Student: The target is a bacterial HPr family phosphocarrier protein: MNTRLTVNLNDFAKARKFSNETSKFLSEIDVIRGRYVVDGKSALGILTIDLSKPVDVEIHSSDPYEIKRFNDIMGEFV

The starting antibody Fv, numbered sequentially along each chain, is: VH: QVQLVQSGAEVKKPGSSVKVSCKASGYIFTGDIVNWVRQAPGQGLEWMGWIVPLYGVAYYNPKFKGRVTITADKSTSTAYMELSSLRSEDTAVYYCARMNYHKGMVYWGQGTTVTVSS VL: DIVMTQSPDSLAVSLGERATINCRSSQSLLGSRGINRLEWYQQKPGQPPKLLIYKASTRASGVPDRFSGSGSGTDFTLTISSLQAEDVAVYYCFHSYNDLQTFGGGTKVEIK

Backbone model:
Amino acid sequence: MNTRLTVNLNDFAKARKFSNETSKFLSEIDVIRGRYVVDGKSALGILTIDLSKPVDVEIHSSDPYEIKRFNDIMGEFV
Amino acid sequence: QVQLVQSGAEVKKPGSSVKVSCKASGYIFTGDIVNWVRQAPGQGLEWMGWIVPLYGVAYYNPKFKGRVTITADKSTSTAYMELSSLRSEDTAVYYCARMNYHKGMVYWGQGTTVTVSS
Amino acid sequence: DIVMTQSPDSLAVSLGERATINCRSSQSLLGSRGINRLEWYQQKPGQPPKLLIYKASTRASGVPDRFSGSGSGTDFTLTISSLQAEDVAVYYCFHSYNDLQTFGGGTKVEIK
């Protein structure tokens, strides 16, 4: 089970669906490009990233059930 | 030098539309967010909406839903705000501001006065 | 929608004295990595607003040390430690926590 995944958010529809899904988690989620980090639940922040290339997404959780759900849901974007 | 230059003052009649421009220079126009903020005489600041020029995606204050359109032209590094069905209470100074996601609205246009009178 | 409430509406302070402005949000502005998405803006008559503080407590470039921001979550404070004549302005808090953004109602600071 991974708390950090690489995802493809290479169009607006995917990016919007992604932020809708991340908002359903209680734990903090980051979207990361190198040293640039935005709140993974924020469409505002996510849309400031050049999404033509993959980005990392990370959940800050220690709950095995939440981490499993994170992996299942994020699989659509991998 | 980062600079935002807005179009000139306008006098409009009720029921008409106004389109304010905001030309950016000195930064990568597609790298940040453009906010639109207005201020009626003697009143506070009111957020109208933002656009991400990279994607042409805009979000709006629900108060203005249906009357405000925010767009960006990447080829001219210019953002636009169009307000339709003008009313006298739309008389205000309209500002654009470049927002850095991590720092906020560091750079502001000079403001555009829009007067709506019959 | 997140409602931003400033207090007081106006404040008169003697030169060199401390001015304190409060801002309360209807929801927590604390985002990922412990960052509060709360900013303070200064506006002088006839001028555009100017960014003073971002992330609740970080001074923007060129802002004098007498300006400081504090607080977290829902309660935030802007402090002017020693009021100068050029600090007469209206001060606004602002959040960019979610896709909808809102200014507080503003606080007018005057010389007593």

Tutor: The structures and binding effects we discuss, however plausible, are computed rather than measured.

Student: With H: and L: marking the antibody's heavy and light chains, and target residues unprefixed, what does H:Y101L do?

Tutor: Predicted binding is sharply reduced. In CDR-H3, the tyrosine rests against V38, L44 and G45 and hydrogen-bonds to the backbone of D39. Leucine lacks both ring and hydroxyl, and this variant cannot be placed reliably on the target.

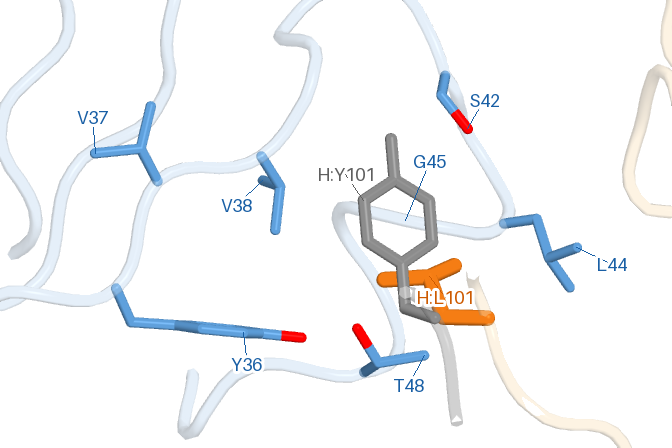
H:Y101L near V38, L44 and G45, with the old side chain gray, the new one orange and the target blue. In every panel, a dashed line is a polar contact in that particular model; a bond that most other predictions lack is treated as absent in the text.

Student: What about H:L54R, in CDR-H2?

Tutor: It improves predicted binding and becomes the current lead. Leucine only grazes L47, I49 and D50, whereas arginine lies against D50 and hydrogen-bonds to the T48 backbone, suggesting that this spot suits a long polar side chain. Elsewhere, L:D99 gains backbone bonds to A43 and L44, while L:S32 loses its bond to D39.

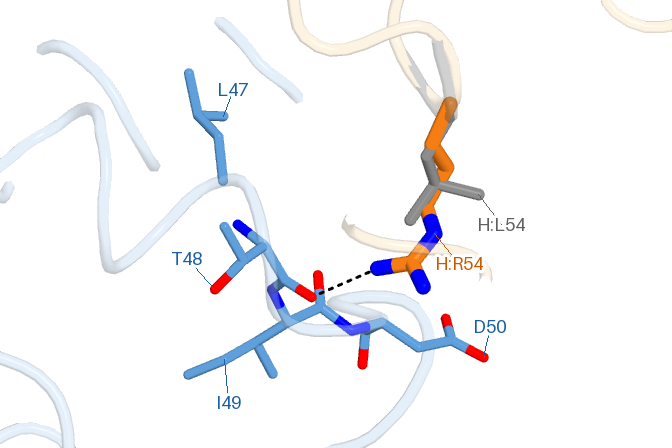
H:L54R beside L47, T48, I49 and D50.

Student: And H:G31R, in CDR-H1?

Tutor: Predicted binding is essentially unchanged, so the current lead stays. Like glycine, arginine merely brushes T48, and its charge finds no partner.

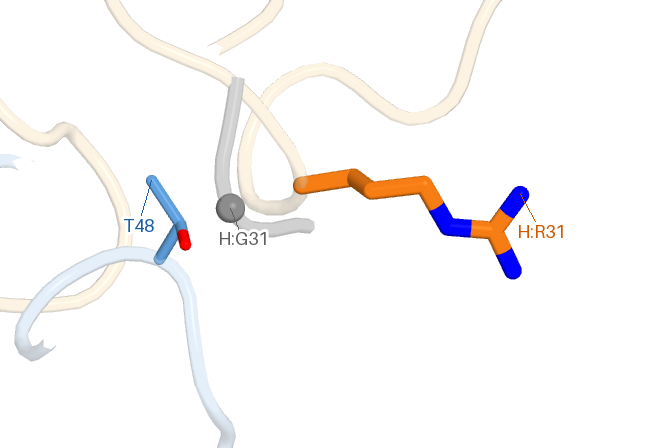
H:G31R near T48.

Student: What does H:Y101L do with H:L54R present?

Tutor: Again, predicted binding is greatly reduced, with no trustworthy pose. The arginine evidently cannot make up for the tyrosine's packing and its bond to D39.

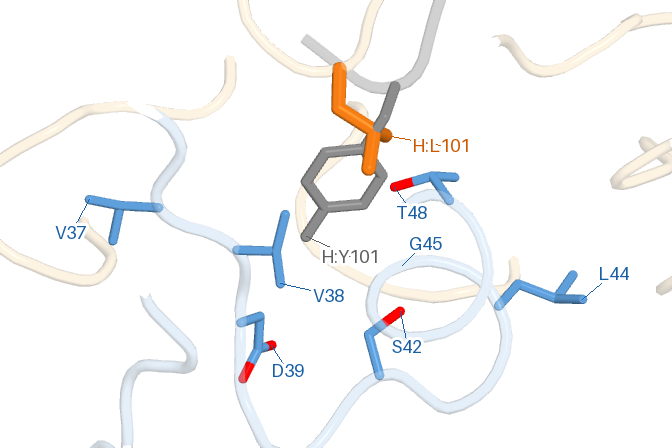
H:Y101L near V38, D39, L44 and G45.

Student: How does H:Y55V fare, in CDR-H2?

Tutor: Predicted binding stays about level, and the substitution is not kept. Tyrosine contacts F12, L47 and L51 and hydrogen-bonds to the backbone of I49 and L51; valine retains only F12. H:Y101 and L:D99 also lose bonds. New ones, from H:R54 to the L47 backbone and from L:S32 to D39, may compensate.

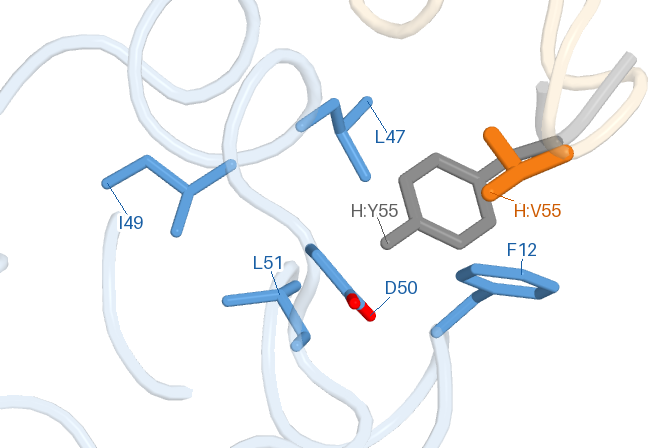
H:Y55V near F12, L47, I49 and L51.

Student: And L:D99G, in CDR-L3?

Tutor: This leaves predicted binding effectively unchanged, and aspartate stays. Glycine gives up the packing on A43 and the backbone bonds to A43 and L44, while L:S32 regains its bond to D39. Either that offsets the loss or the aspartate contributes little.

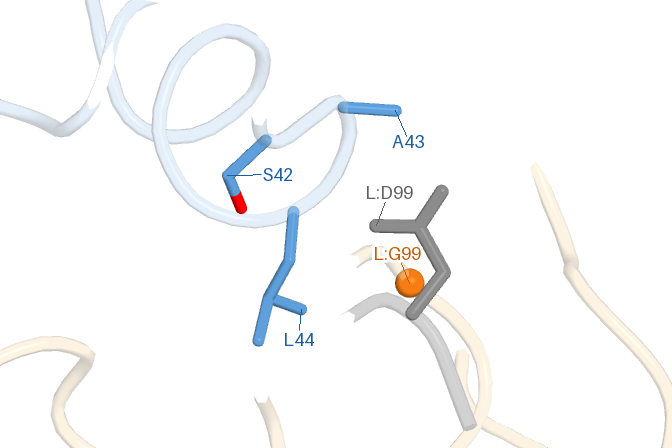
L:D99G beside S42, A43 and L44.

Student: What happens with L:Q101L, in the same loop?

Tutor: Predicted binding is improved, making this the current lead. Both residues only skim L44, so the contacts do not explain the gain. Perhaps a nonpolar side chain is more at home near that leucine.

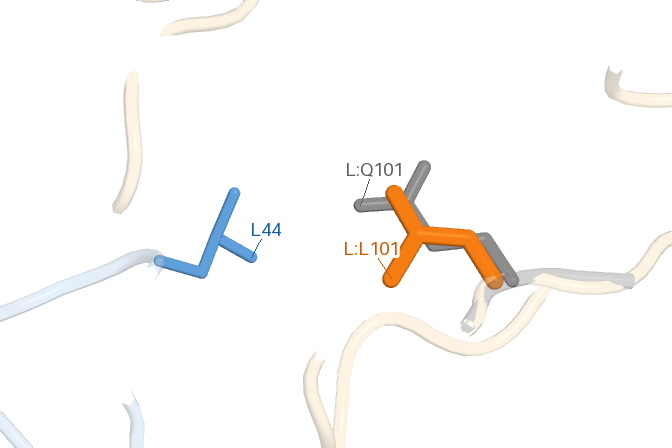
L:Q101L near L44.

Student: What about L:S32N, in CDR-L1?

Tutor: With asparagine, predicted binding is improved, and the current lead now includes it. It preserves serine's packing on E28 and hydrogen bond to D30, and adds a bond to the backbone of I29. The longer amide probably reaches this target strand more easily. L:D99 also gains contact with S42, while L:R33 loses some packing on D30.

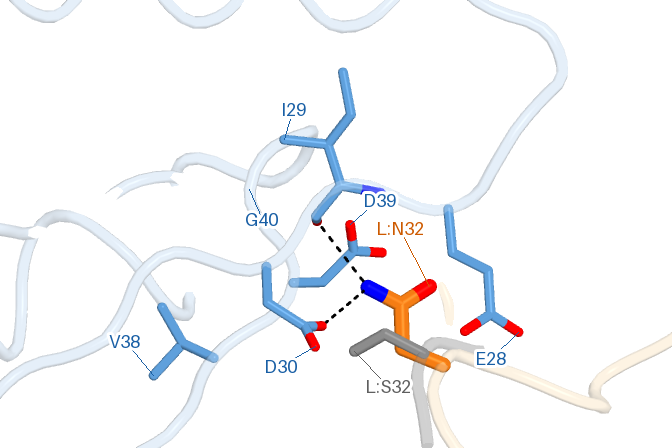
L:S32N beside E28, I29 and D30.

Student: How about H:W50F, in CDR-H2?

Tutor: That reduces predicted binding. Tryptophan spans A43, L44 and L47 on a target helix, but phenylalanine reaches only L44. The smaller ring seems to leave this hydrophobic patch partly uncovered.

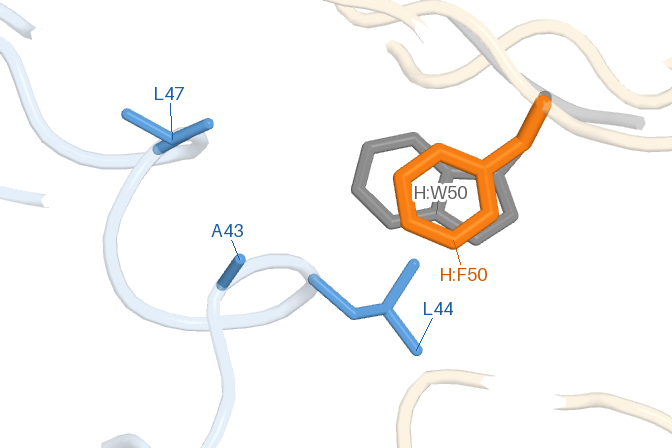
H:W50F against A43, L44 and L47.

Student: And H:Y101R?

Tutor: Predicted binding is heavily reduced. Arginine keeps V38, reaches Y36 and hydrogen-bonds to T48, but abandons L44, G45 and the D39 bond. H:M99 picks up L44, yet H:W50 loses A43 and L47, and H:H102 loses Y36. A flexible, charged chain appears a poor replacement for the ring.

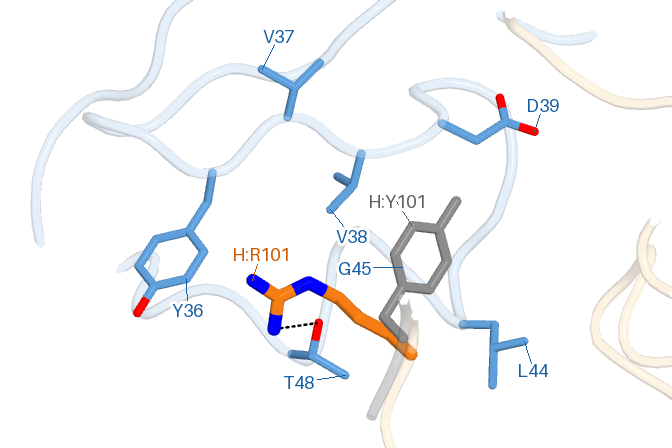
H:Y101R among Y36, V38, D39, L44 and T48.

Student: What does H:Y55K do?

Tutor: Here predicted binding is reduced. Lysine still touches L51, but loses L47 and the bonds to the backbone of I49 and L51. Unlike the valine variant, this one shows no new contact that might compensate.

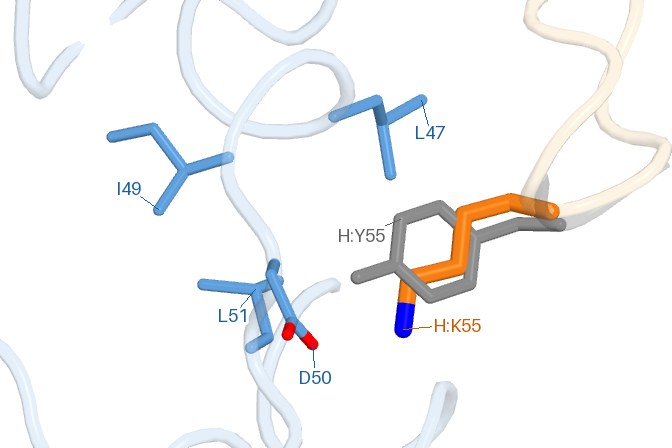
H:Y55K near L47, I49 and L51.

Student: What about L:L101F?

Tutor: The result is reduced predicted binding. Phenylalanine packs against L44, which leucine hardly reaches, but H:W50 loses A43 and L47. The bulkier ring may gain its contact at the tryptophan's expense.

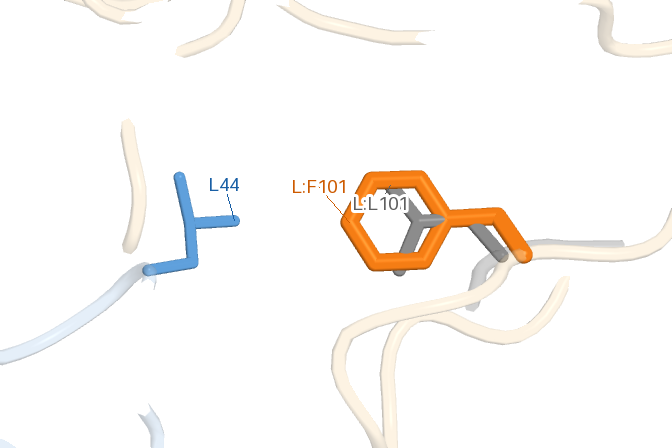
L:L101F beside L44.

Student: And L:R33I, in CDR-L1?

Tutor: Predicted binding is reduced. Arginine forms a salt bridge with D30, lies against V37 and bonds to E28 through its own backbone. Shorter and uncharged, isoleucine only grazes these residues, and a new contact between L:N32 and D39 apparently falls short of replacing them.

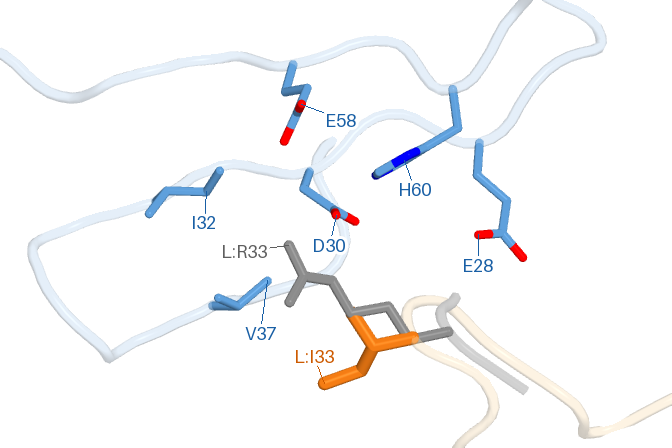
L:R33I near E28, D30 and V37.

Student: How does L:G31T fare, in that loop too?

Tutor: It brings a large reduction in predicted binding. Glycine scarcely meets E28, and threonine makes no lasting target contact, but neighboring L:N32 loses its bond to I29. Glycine may permit a loop shape that a branched residue resists, though the contacts alone do not explain so large a drop.

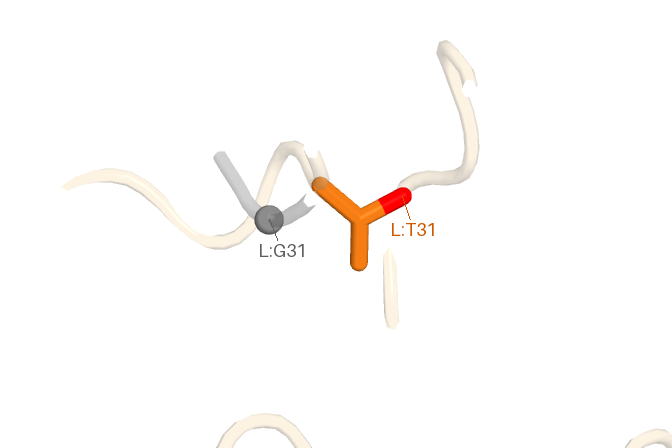
L:G31T, with no target residue close enough to be drawn.

Student: What happens with H:Y101F?

Tutor: Predicted binding is strongly reduced. The ring still sits against V38, L44 and G45, but without the hydroxyl the D39 backbone bond disappears. H:W50 also loses A43 and L47, and H:Y59 loses A43. Together with leucine and arginine, this suggests that tyrosine's hydroxyl helps seat the wider interface.

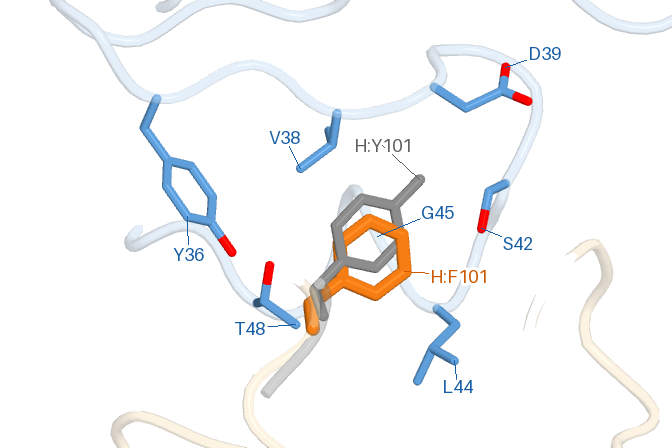
H:Y101F near V38, D39, L44 and G45.

Student: And H:Y55I?

Tutor: Isoleucine reduces predicted binding. It keeps L47 but loses L51 and the backbone bonds. H:R54 gains a bond to L47, as with valine, but loses D50, while H:W50 loses L47. Why the similar valine is tolerated is unclear, though that variant comes from an earlier lead.

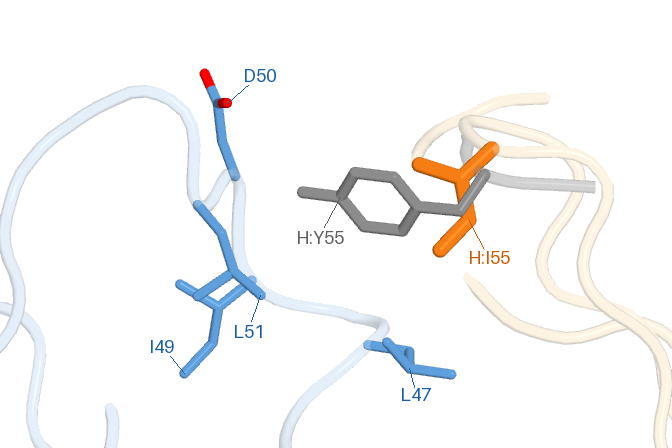
H:Y55I near L47, I49 and L51.

Student: What about H:V52I, also in CDR-H2?

Tutor: Predicted binding is much the same, so valine stays. Either residue rests on L47. The extra carbon finds no new partner, and H:W50 loses its own contact with L47.

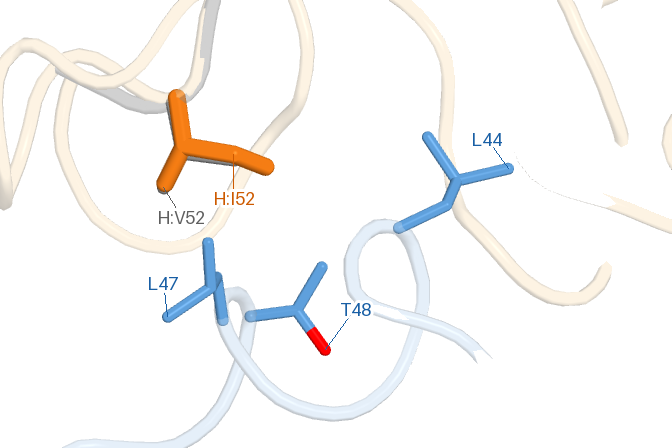
H:V52I near L44, L47 and T48.

Student: How does H:Y55R fare?

Tutor: Predicted binding is reduced. Arginine preserves the packing on L47 and L51, but not the hydrogen bonds to the backbone of I49 and L51. Those bonds therefore seem to matter in the current lead, even though the valine variant manages without them.

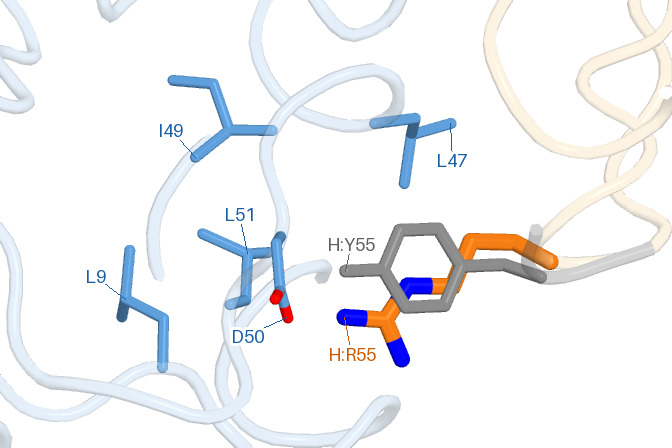
H:Y55R beside L47, I49 and L51.

Student: Which design comes out best overall?

Tutor: The one carrying H:L54R/L:Q101L/L:S32N. Its predicted binding is greatly improved over the start, and its interface is modelled with confidence.

Its sequence is: VH: QVQLVQSGAEVKKPGSSVKVSCKASGYIFTGDIVNWVRQAPGQGLEWMGWIVPRYGVAYYNPKFKGRVTITADKSTSTAYMELSSLRSEDTAVYYCARMNYHKGMVYWGQGTTVTVSS VL: DIVMTQSPDSLAVSLGERATINCRSSQSLLGNRGINRLEWYQQKPGQPPKLLIYKASTRASGVPDRFSGSGSGTDFTLTISSLQAEDVAVYYCFHSYNDLLTFGGGTKVEIK

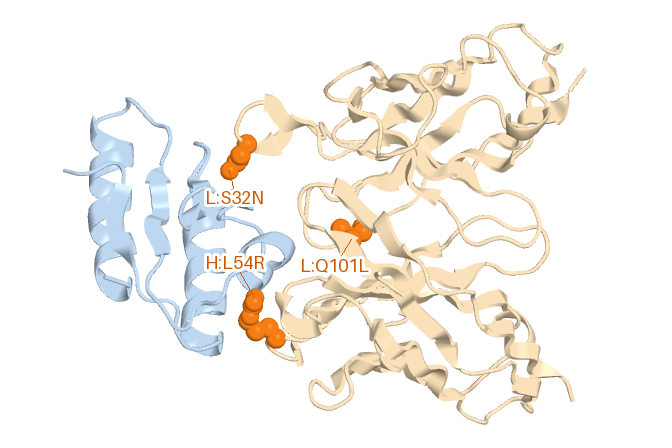
The final complex, with the target pale blue, the binder pale orange and the side chains of H:L54R/L:Q101L/L:S32N as orange spheres.

Student: So what does this target want from a binder?

Tutor: The predictions favor hydrophobic cover over the helix bearing A43, L44 and L47, surrounded by hydrogen bonds to the target's backbone. Tryptophan at H:50 supplies broad cover, with H:I33, H:V52, H:V57 and H:Y59 alongside. Tyrosine at H:101 pairs ring packing with a bond to D39, and every replacement tried is costly. Tyrosine is also the safest choice at H:55, for the I49 and L51 backbone, while arginine at H:54 reaches T48 and D50.

On the light chain, they favor asparagine at L:32 and arginine at L:33 facing the acidic stretch from E28 to D30, glycine at L:31, and a medium-sized nonpolar residue such as leucine at L:101. H:31, H:52 and L:99 tolerate the substitutions tried, without benefit.

The changes to avoid are removing the hydroxyl at H:101, shrinking H:50, replacing the charged L:R33 with a short hydrophobic residue, putting a branched side chain at L:31, and adding aromatic bulk at L:101.